User: The target is Pol polyprotein from Protostomia, possibly just one domain of it: MTPLPEHVWEEISVDFAGPFPTGEYLLIMMDDYSRFPEVEILYSTSVKAVIPKFNQIFARFGTPIVLKSDNGTPFKGTEFAAFAKKLRFHHRKITPHWPEANGEAERFVRTVNKFIHACEPENLSWKEELSNFLRQFRSTPHASTRVSPHEALTGRKMKTSLPEIHIETDSSSSTCY

The starting minibinder is: NLEEMIRELRRLLEEVYEAYRVFREAMEAEDINYKVIAEAEERWQDLFFRYFMLSKRVERALQ

Structure prediction before any mutation:
């Protein structure tokens, strides 16, 4: 099926969550190798709102080789195509297919939606908790890389506000926390 | 009791890790079974959110 990327921040998947009842969208960008999610709050999915967020993220992490998205607004438009040409990344528009539909970004959208709904009965503000949620997700190791998304991206373990929970190992390739 | 909560948090994180492994292995299986994948994803998400919510209670108790 789809081969895994060889290096971090080479193949990025992007999608939107929302709109939520209060009018927000989330721009969700996922590194397919490390599974590191980047999330930006938006109030519009127009190309004018979206491109500055891409610029900020790419300035921080570098421009990827490939950006994968659906064929919806703003990704189908000529302005986004010009942006891709200017920054010299390859924009791949994909159609969803199960289970690889929209890759890792779509899966993360479902996870974020469940997070936001779980905040409601606990009387938690999801906007206030979003950073905490991202920290916990980014610090959770996943099986294919044997390290957390944060460690795969940065080479360092993420410190959280919780006591460190160890999985006993004598090999750095088998666990991360 | 904070000690009990931390012990449960550790146990739950181990369950989250294992559930994620099962989910990823189901998606990468040579003979793909979409029902198995969906069930594994749901299991992992349930555990992760239980872990997240318990972690919030532990953080509150540490303050």
């Amino acid at each position: 099926m789809t081969p895994l990327p060889e290096h971090v921040w080479e193949e990025i998947s992007v999608d939107f969550a929302g709109p939520f009842p209060t009018g927000e969208y989330l721009l969700i960008m996922m590194d397919d190798y490390s599974r590191f999610p980047e999330v930006e709050i938006l109030y519009s999915t127009s190309v004018k709102a979206v491109i500055p967020k891409f610029n900020q993220i790419f300035a921080r992490f570098g421009t990827p080789i490939v950006l994968k998205s659906d064929n919806g607004t703003p990704f189908k438009g000529t302005e986004f195509a010009a942006f891709a040409k200017k920054l010299r990344f390859h924009h791949r528009k994909i159609t969803p297919h199960w289970p690889e539909a929209n890759g890792e970004a779509e899966r993360f959208v479902r996870t974020v939606n469940k997070f936001i709904h779980a905040c409601e009965p606990e009387n938690l503000s999801w906007k206030e908790e979003l950073s905490n949620f991202l920290r916990q997700f980014r610090s959770t190791p996943h099986a294919s890389t044997r390290v957390s998304p944060h460690e795969a991206l940065t080479g360092r373990k993420m410190k959280t506000s919780l006591p460190e929970i160890h999985i006993e190992t004598d090999s750095s390739s088998s666990t991360c926390y | 009791n904070l000690e009990e909560m931390i012990r449960e948090l550790r146990r739950l994180l181990e369950e989250v890790y294992e559930a994620y492994r099962v989910f990823r292995e189901a998606m990468e299986a040579e003979d793909i079974n979409y029902k198995v994948i969906a069930e594994a994803e749901e299991r992992w998400q349930d555990l992760f959110f239980r872990y997240f919510m318990l972690s919030k209670r532990v953080e509150r108790a540490l303050q």

All structures and effects on binding here come from a prediction model, not from measurements.

What does V58I do in the first step?

Reply: It scores about level with the starting design, which remains the template. The mutation adds one carbon to a branched, hydrophobic side chain in the binder's second helix. Neither version has a reliably placed complex, so there are no contacts to compare.

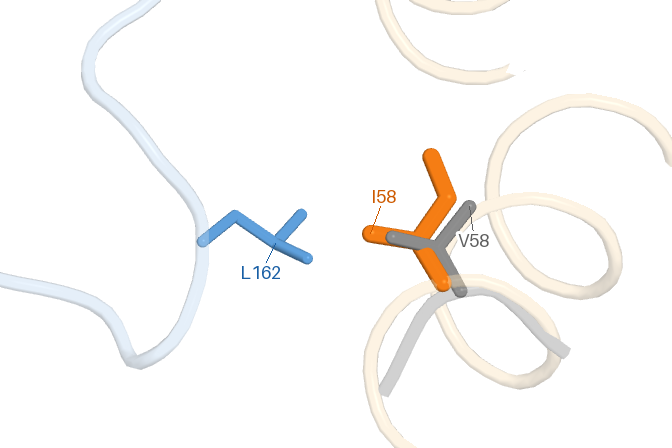
V58I beside target Leu162, with the old side chain in gray, the new one in orange and the target's residues in blue. Only one of the repeated predictions is pictured each time, with dashes for its possible hydrogen bonds; the description keeps to bonds found in a majority of the models.

User: What about F49R, in the same helix?

Reply: The calculation has no real preference, and the template stays. An aromatic ring gives way to a long, positively charged side chain, but the binder's position on the target is uncertain with either one.

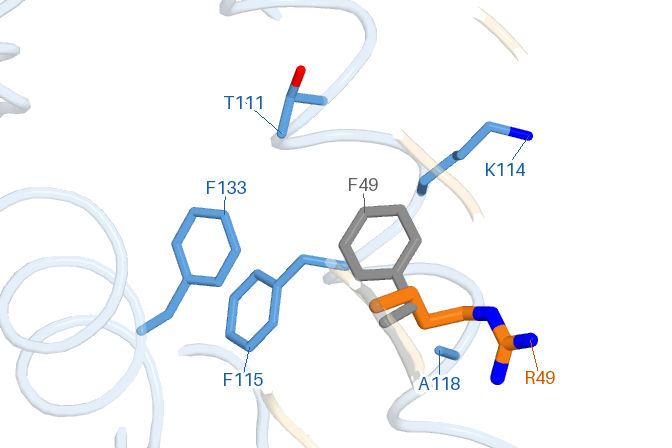
F49R with target Thr111, Lys114, Phe115, Ala118 and Phe133.

User: How does A38V fare?

Reply: It scores below the template and is dropped. Valine branches next to the backbone and suits a helix less well than alanine, which may matter here in the second helix. That is only an inference, since neither design docks convincingly.

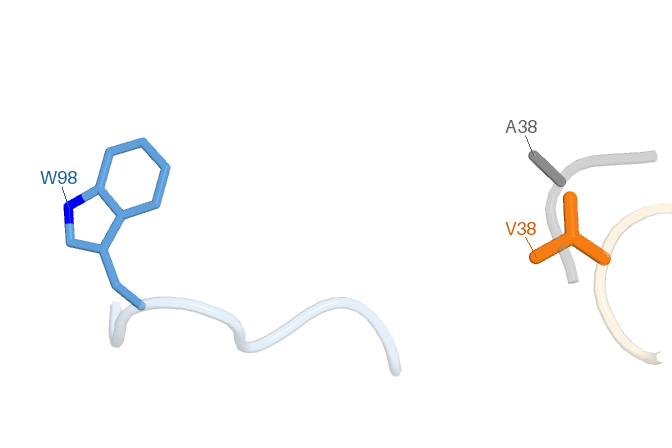
A38V with target Trp98.

User: And R21D, in the first helix?

Reply: This is a predicted loss, so Arg21 stays. The mutation reverses the charge and brings in a short side chain that is a poor helix former. Either could contribute, but there are no trustworthy contacts to decide between them.

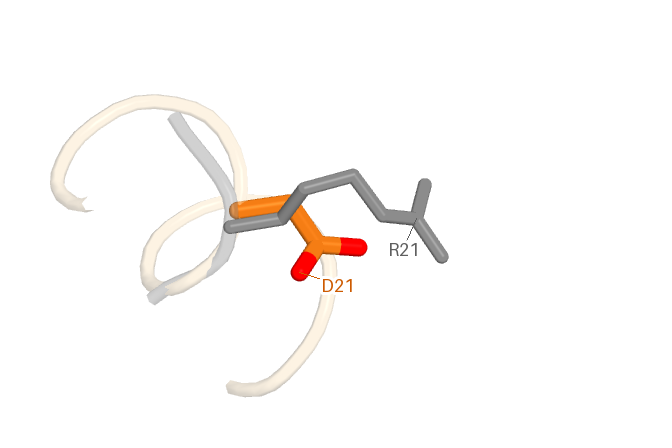
R21D, with the old binder laid onto the new pose and no target residue near enough to draw.

User: What happens with A38I?

Reply: It is disfavored by the calculation and set aside. Isoleucine shares valine's branching, so both results at position 38 would fit a preference for small, helix-friendly alanine. The placement on the target is still too uncertain to show a clash.

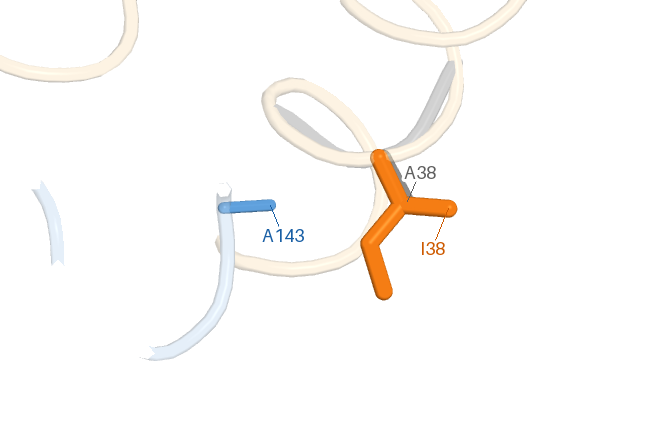
A38I with target Ala143, the old binder laid onto the new pose.

User: What does E41K do?

Reply: It is predicted to weaken binding, and Glu41 is kept. A negative side chain in the second helix becomes positive. Charge may matter here, but without a dependable pose no partner on the target can be identified.

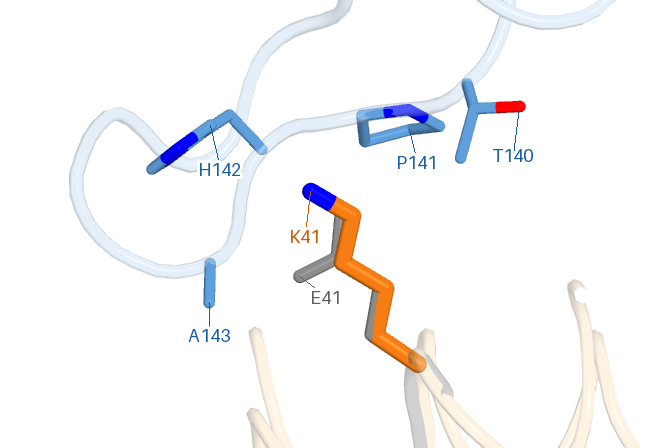
E41K with target Thr140, Pro141, His142 and Ala143, the old binder laid onto the new pose.

User: How about L13M?

Reply: The prediction is essentially unchanged, as is the template. Methionine keeps this first-helix position hydrophobic while making it more flexible, and the binder still finds no definite seat on the target.

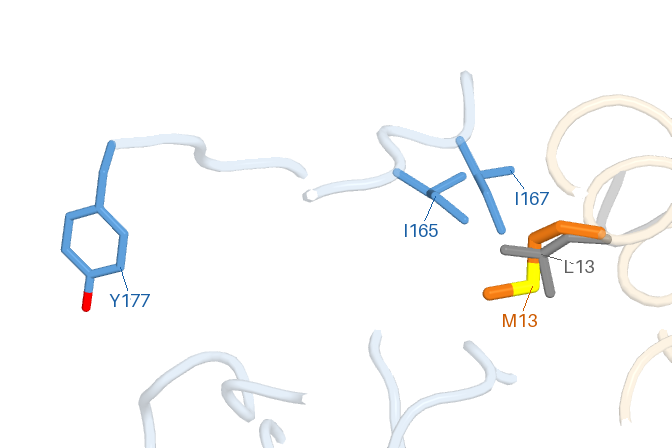
L13M with target Ile165, Ile167 and Tyr177.

User: What comes of F49Q?

Reply: It is predicted to be tolerated, with no gain, so it is not adopted. Neutral, polar glutamine does about as well as phenylalanine or arginine. With the pose unresolved, that says little about what a bound interface would need here.

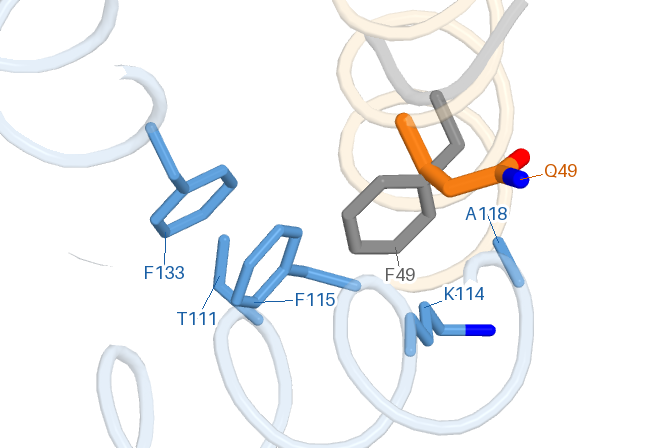
F49Q with target Thr111, Lys114, Phe115, Ala118 and Phe133.

User: And F49D?

Reply: This one scores below the template, which keeps Phe49. Unlike the other residues tried here, aspartate is negatively charged, and it is also the least suited to a helix. Either property might be responsible, but no reliable contacts are available to say.

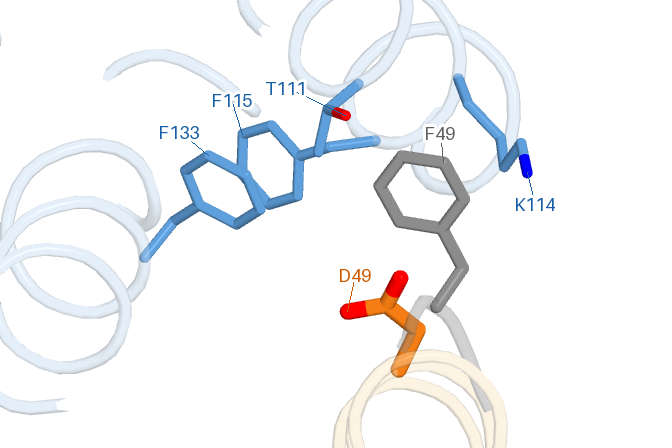
F49D with target Thr111, Lys114, Phe115 and Phe133.

User: What does the combination E14R+Y34F+V58I do?

Reply: It brings a large predicted gain and becomes the template. Where the placement was uncertain, there is now a defined interface. In the binder's second helix, Phe34 lies against target Trp98 and Pro99, and Ile58 meets target Leu162. Both are nonpolar pairings of the kind that shield greasy surface from water. Arg14, in the first helix, reverses a charge but has no consistent contact with the target.

No single mutation can take the credit. V58I alone made no appreciable difference, so the gain appears to need at least one of the other two.

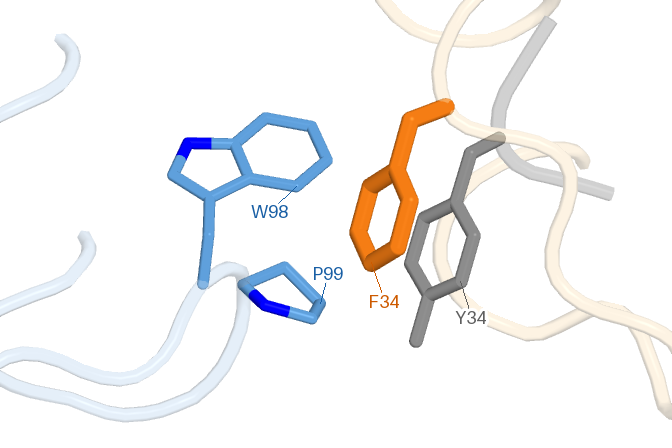
Y34F, one of the three mutations, with target Trp98 and Pro99.

User: On that template, what does I6K do?

Reply: It is predicted to be severely damaging and is discarded. Binder Ile6, in the first helix, has no lasting contact with the target, yet with lysine there the complex loses its defined pose. Direct contacts therefore don't explain the result. One possibility is that isoleucine helps hold the binder's two helices together, a job a charged side chain would do poorly.

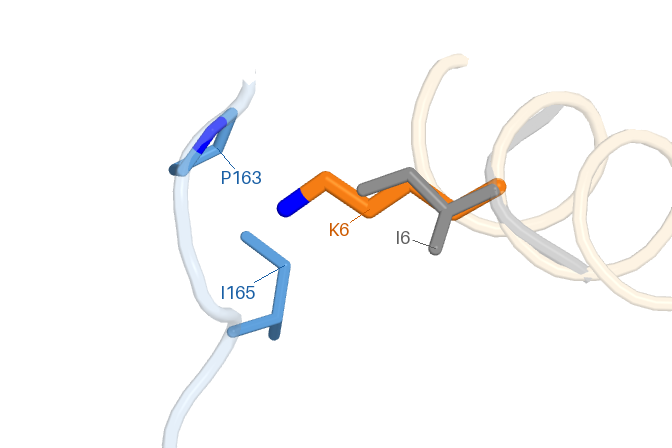
I6K with target Pro163 and Ile165, the variant laid onto the earlier design's pose.

User: What about F48H?

Reply: It scores far below the template, so Phe48 stays. From the binder's second helix, that ring nestles among target Phe133, Gln136, Phe137 and Thr140. With histidine, the binder can no longer be placed with confidence. Histidine is aromatic too, but smaller and much more polar, which suggests that this phenylalanine-lined patch needs a hydrophobic ring.

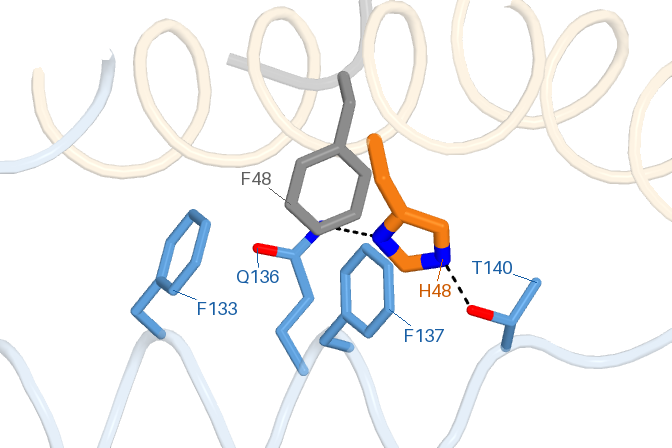
F48H with target Phe133, Gln136, Phe137 and Thr140.

User: How does F49L turn out?

Reply: It is predicted to strengthen binding and is carried into the template. Binder Phe49 rested on target Phe115 and Ala118, while Leu49 keeps Phe115 and trades Ala118 for Lys114. Contacts also appear elsewhere: binder Leu13 reaches target Ile167, binder Tyr20 reaches target Ala143, and binder Gln45 reaches target Thr111.

Leucine can cover both a ring and the carbon stem of a lysine, and its smaller size may let the binder settle more closely. The earlier polar substitutions here were made on a design without a defined pose, so they are not a direct comparison.

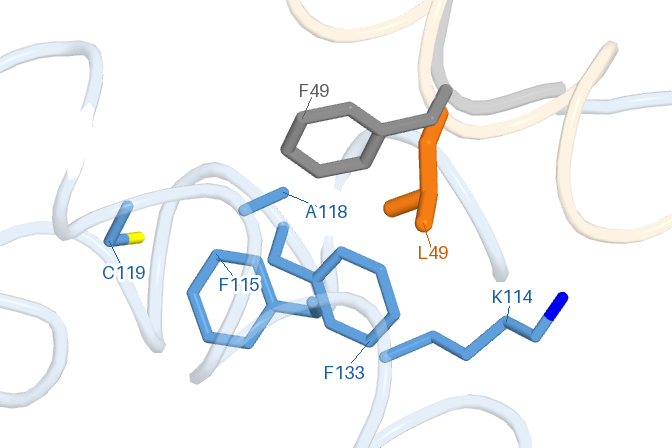
F49L with target Lys114, Phe115, Ala118, Cys119 and Phe133.

User: What is the effect of R14K?

Reply: The two score about the same, and the template retains Arg14. In this template the binder's arginine only grazes target His166, and lysine just brushes His166 and Ile167. Binder Tyr20 also loses its contact with target Ala143, at no evident cost. Position 14 seems to lie at the rim of the interface, where either long, positive side chain will do.

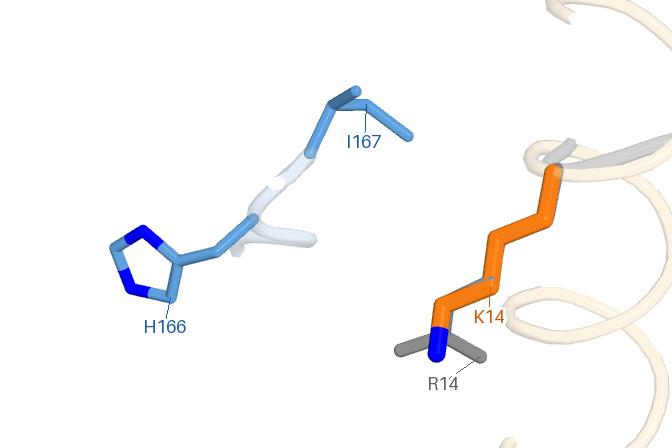
R14K with target His166 and Ile167.

User: And F34Y, which restores the starting residue?

Reply: It is predicted to be neutral, so Phe34 remains. The binder's phenylalanine touches target Trp98 and Pro99, whereas tyrosine, with its added hydroxyl, keeps only Pro99. Either ring appears acceptable, and the Trp98 contact looks dispensable. This template therefore doesn't depend on Y34F, though that doesn't settle what caused the triple mutation's gain in the starting design.

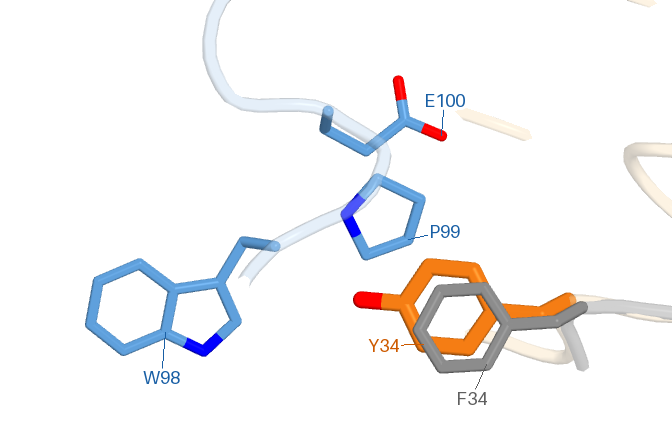
F34Y with target Trp98, Pro99 and Glu100.

User: What does F23L do, in the first helix?

Reply: It is favored by the calculation and becomes the template. Binder Leu23 leans on target Arg107 just as Phe23 did, so the differences lie around it. Binder Glu41 now sits against Arg107 and forms a salt bridge with it, and binder Tyr20 gains a hydrogen bond to target Glu104.

Binder Arg24 gives up a salt bridge to Glu104, but is also no longer close to the like charge of target Arg35. Binder Arg21 loses touch with target Ala143. The smaller leucine plausibly leaves room for a better arrangement of charges around Arg107, although these simultaneous shifts can't be weighed separately.

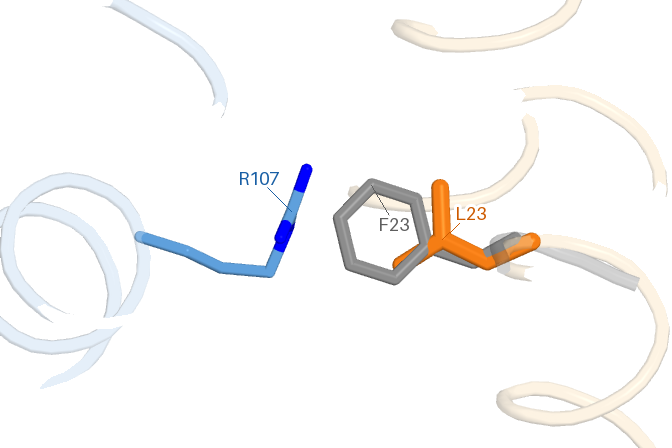
F23L with target Arg107.

User: Which design is best overall?

Reply: The one carrying E14R+F23L+Y34F+F49L+V58I, which scores far above the start and has a confidently predicted interface.

Its sequence is: NLEEMIRELRRLLREVYEAYRVLREAMEAEDINFKVIAEAEERWQDLFLRYFMLSKRIERALQ

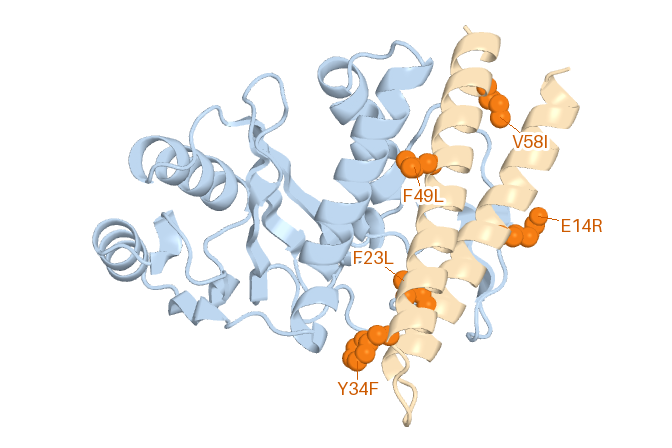
The whole final complex, with the target in pale blue, the binder in pale orange and the side chains that differ from the start as orange spheres.

User: What does this target want from a binder?

Reply: The predictions favor a hydrophobic core on the binder's second helix, facing the target's helices. Binder Phe48 has the strongest support, against target Phe133 and Phe137. Around it, binder Trp44 meets target Arg107 and Phe137, Phe52 meets target Phe115 and Phe133, and Met53 meets target Ala118 and Leu124. Leucine is preferred to phenylalanine at binder positions 49 and 23, beside target Lys114 and Arg107 respectively, so a larger side chain is not always an advantage.

A second nonpolar patch, formed by target Leu162, Ile165 and Ile167, takes aliphatic side chains from binder Leu9, Leu13 and Ile58. Binder Tyr17 and Tyr20 cover the target's loop around His142 and Ala143.

Complementary polar groups border these patches. Binder Glu41 pairs with target Arg107 and Arg110, which may be why lysine was disfavored there. Binder Asp46 pairs with target Lys114, and binder Lys56 with target Glu129. Hydrogen bonds run from binder Tyr20, Gln45, Tyr51 and Glu59 to target Glu104, Thr111, Gln136 and Ser161, in that order. Most of these positions were never varied, so their roles rest on the modelled structure alone.

The calculation accepts arginine or lysine at binder position 14, and phenylalanine or tyrosine at 34. It most strongly disfavors histidine at 48 and lysine at 6, even though position 6 has no consistent target contact. On weaker evidence, from designs without a reliable pose, it also argues against valine or isoleucine at 38, lysine at 41, and aspartate at 21 or 49.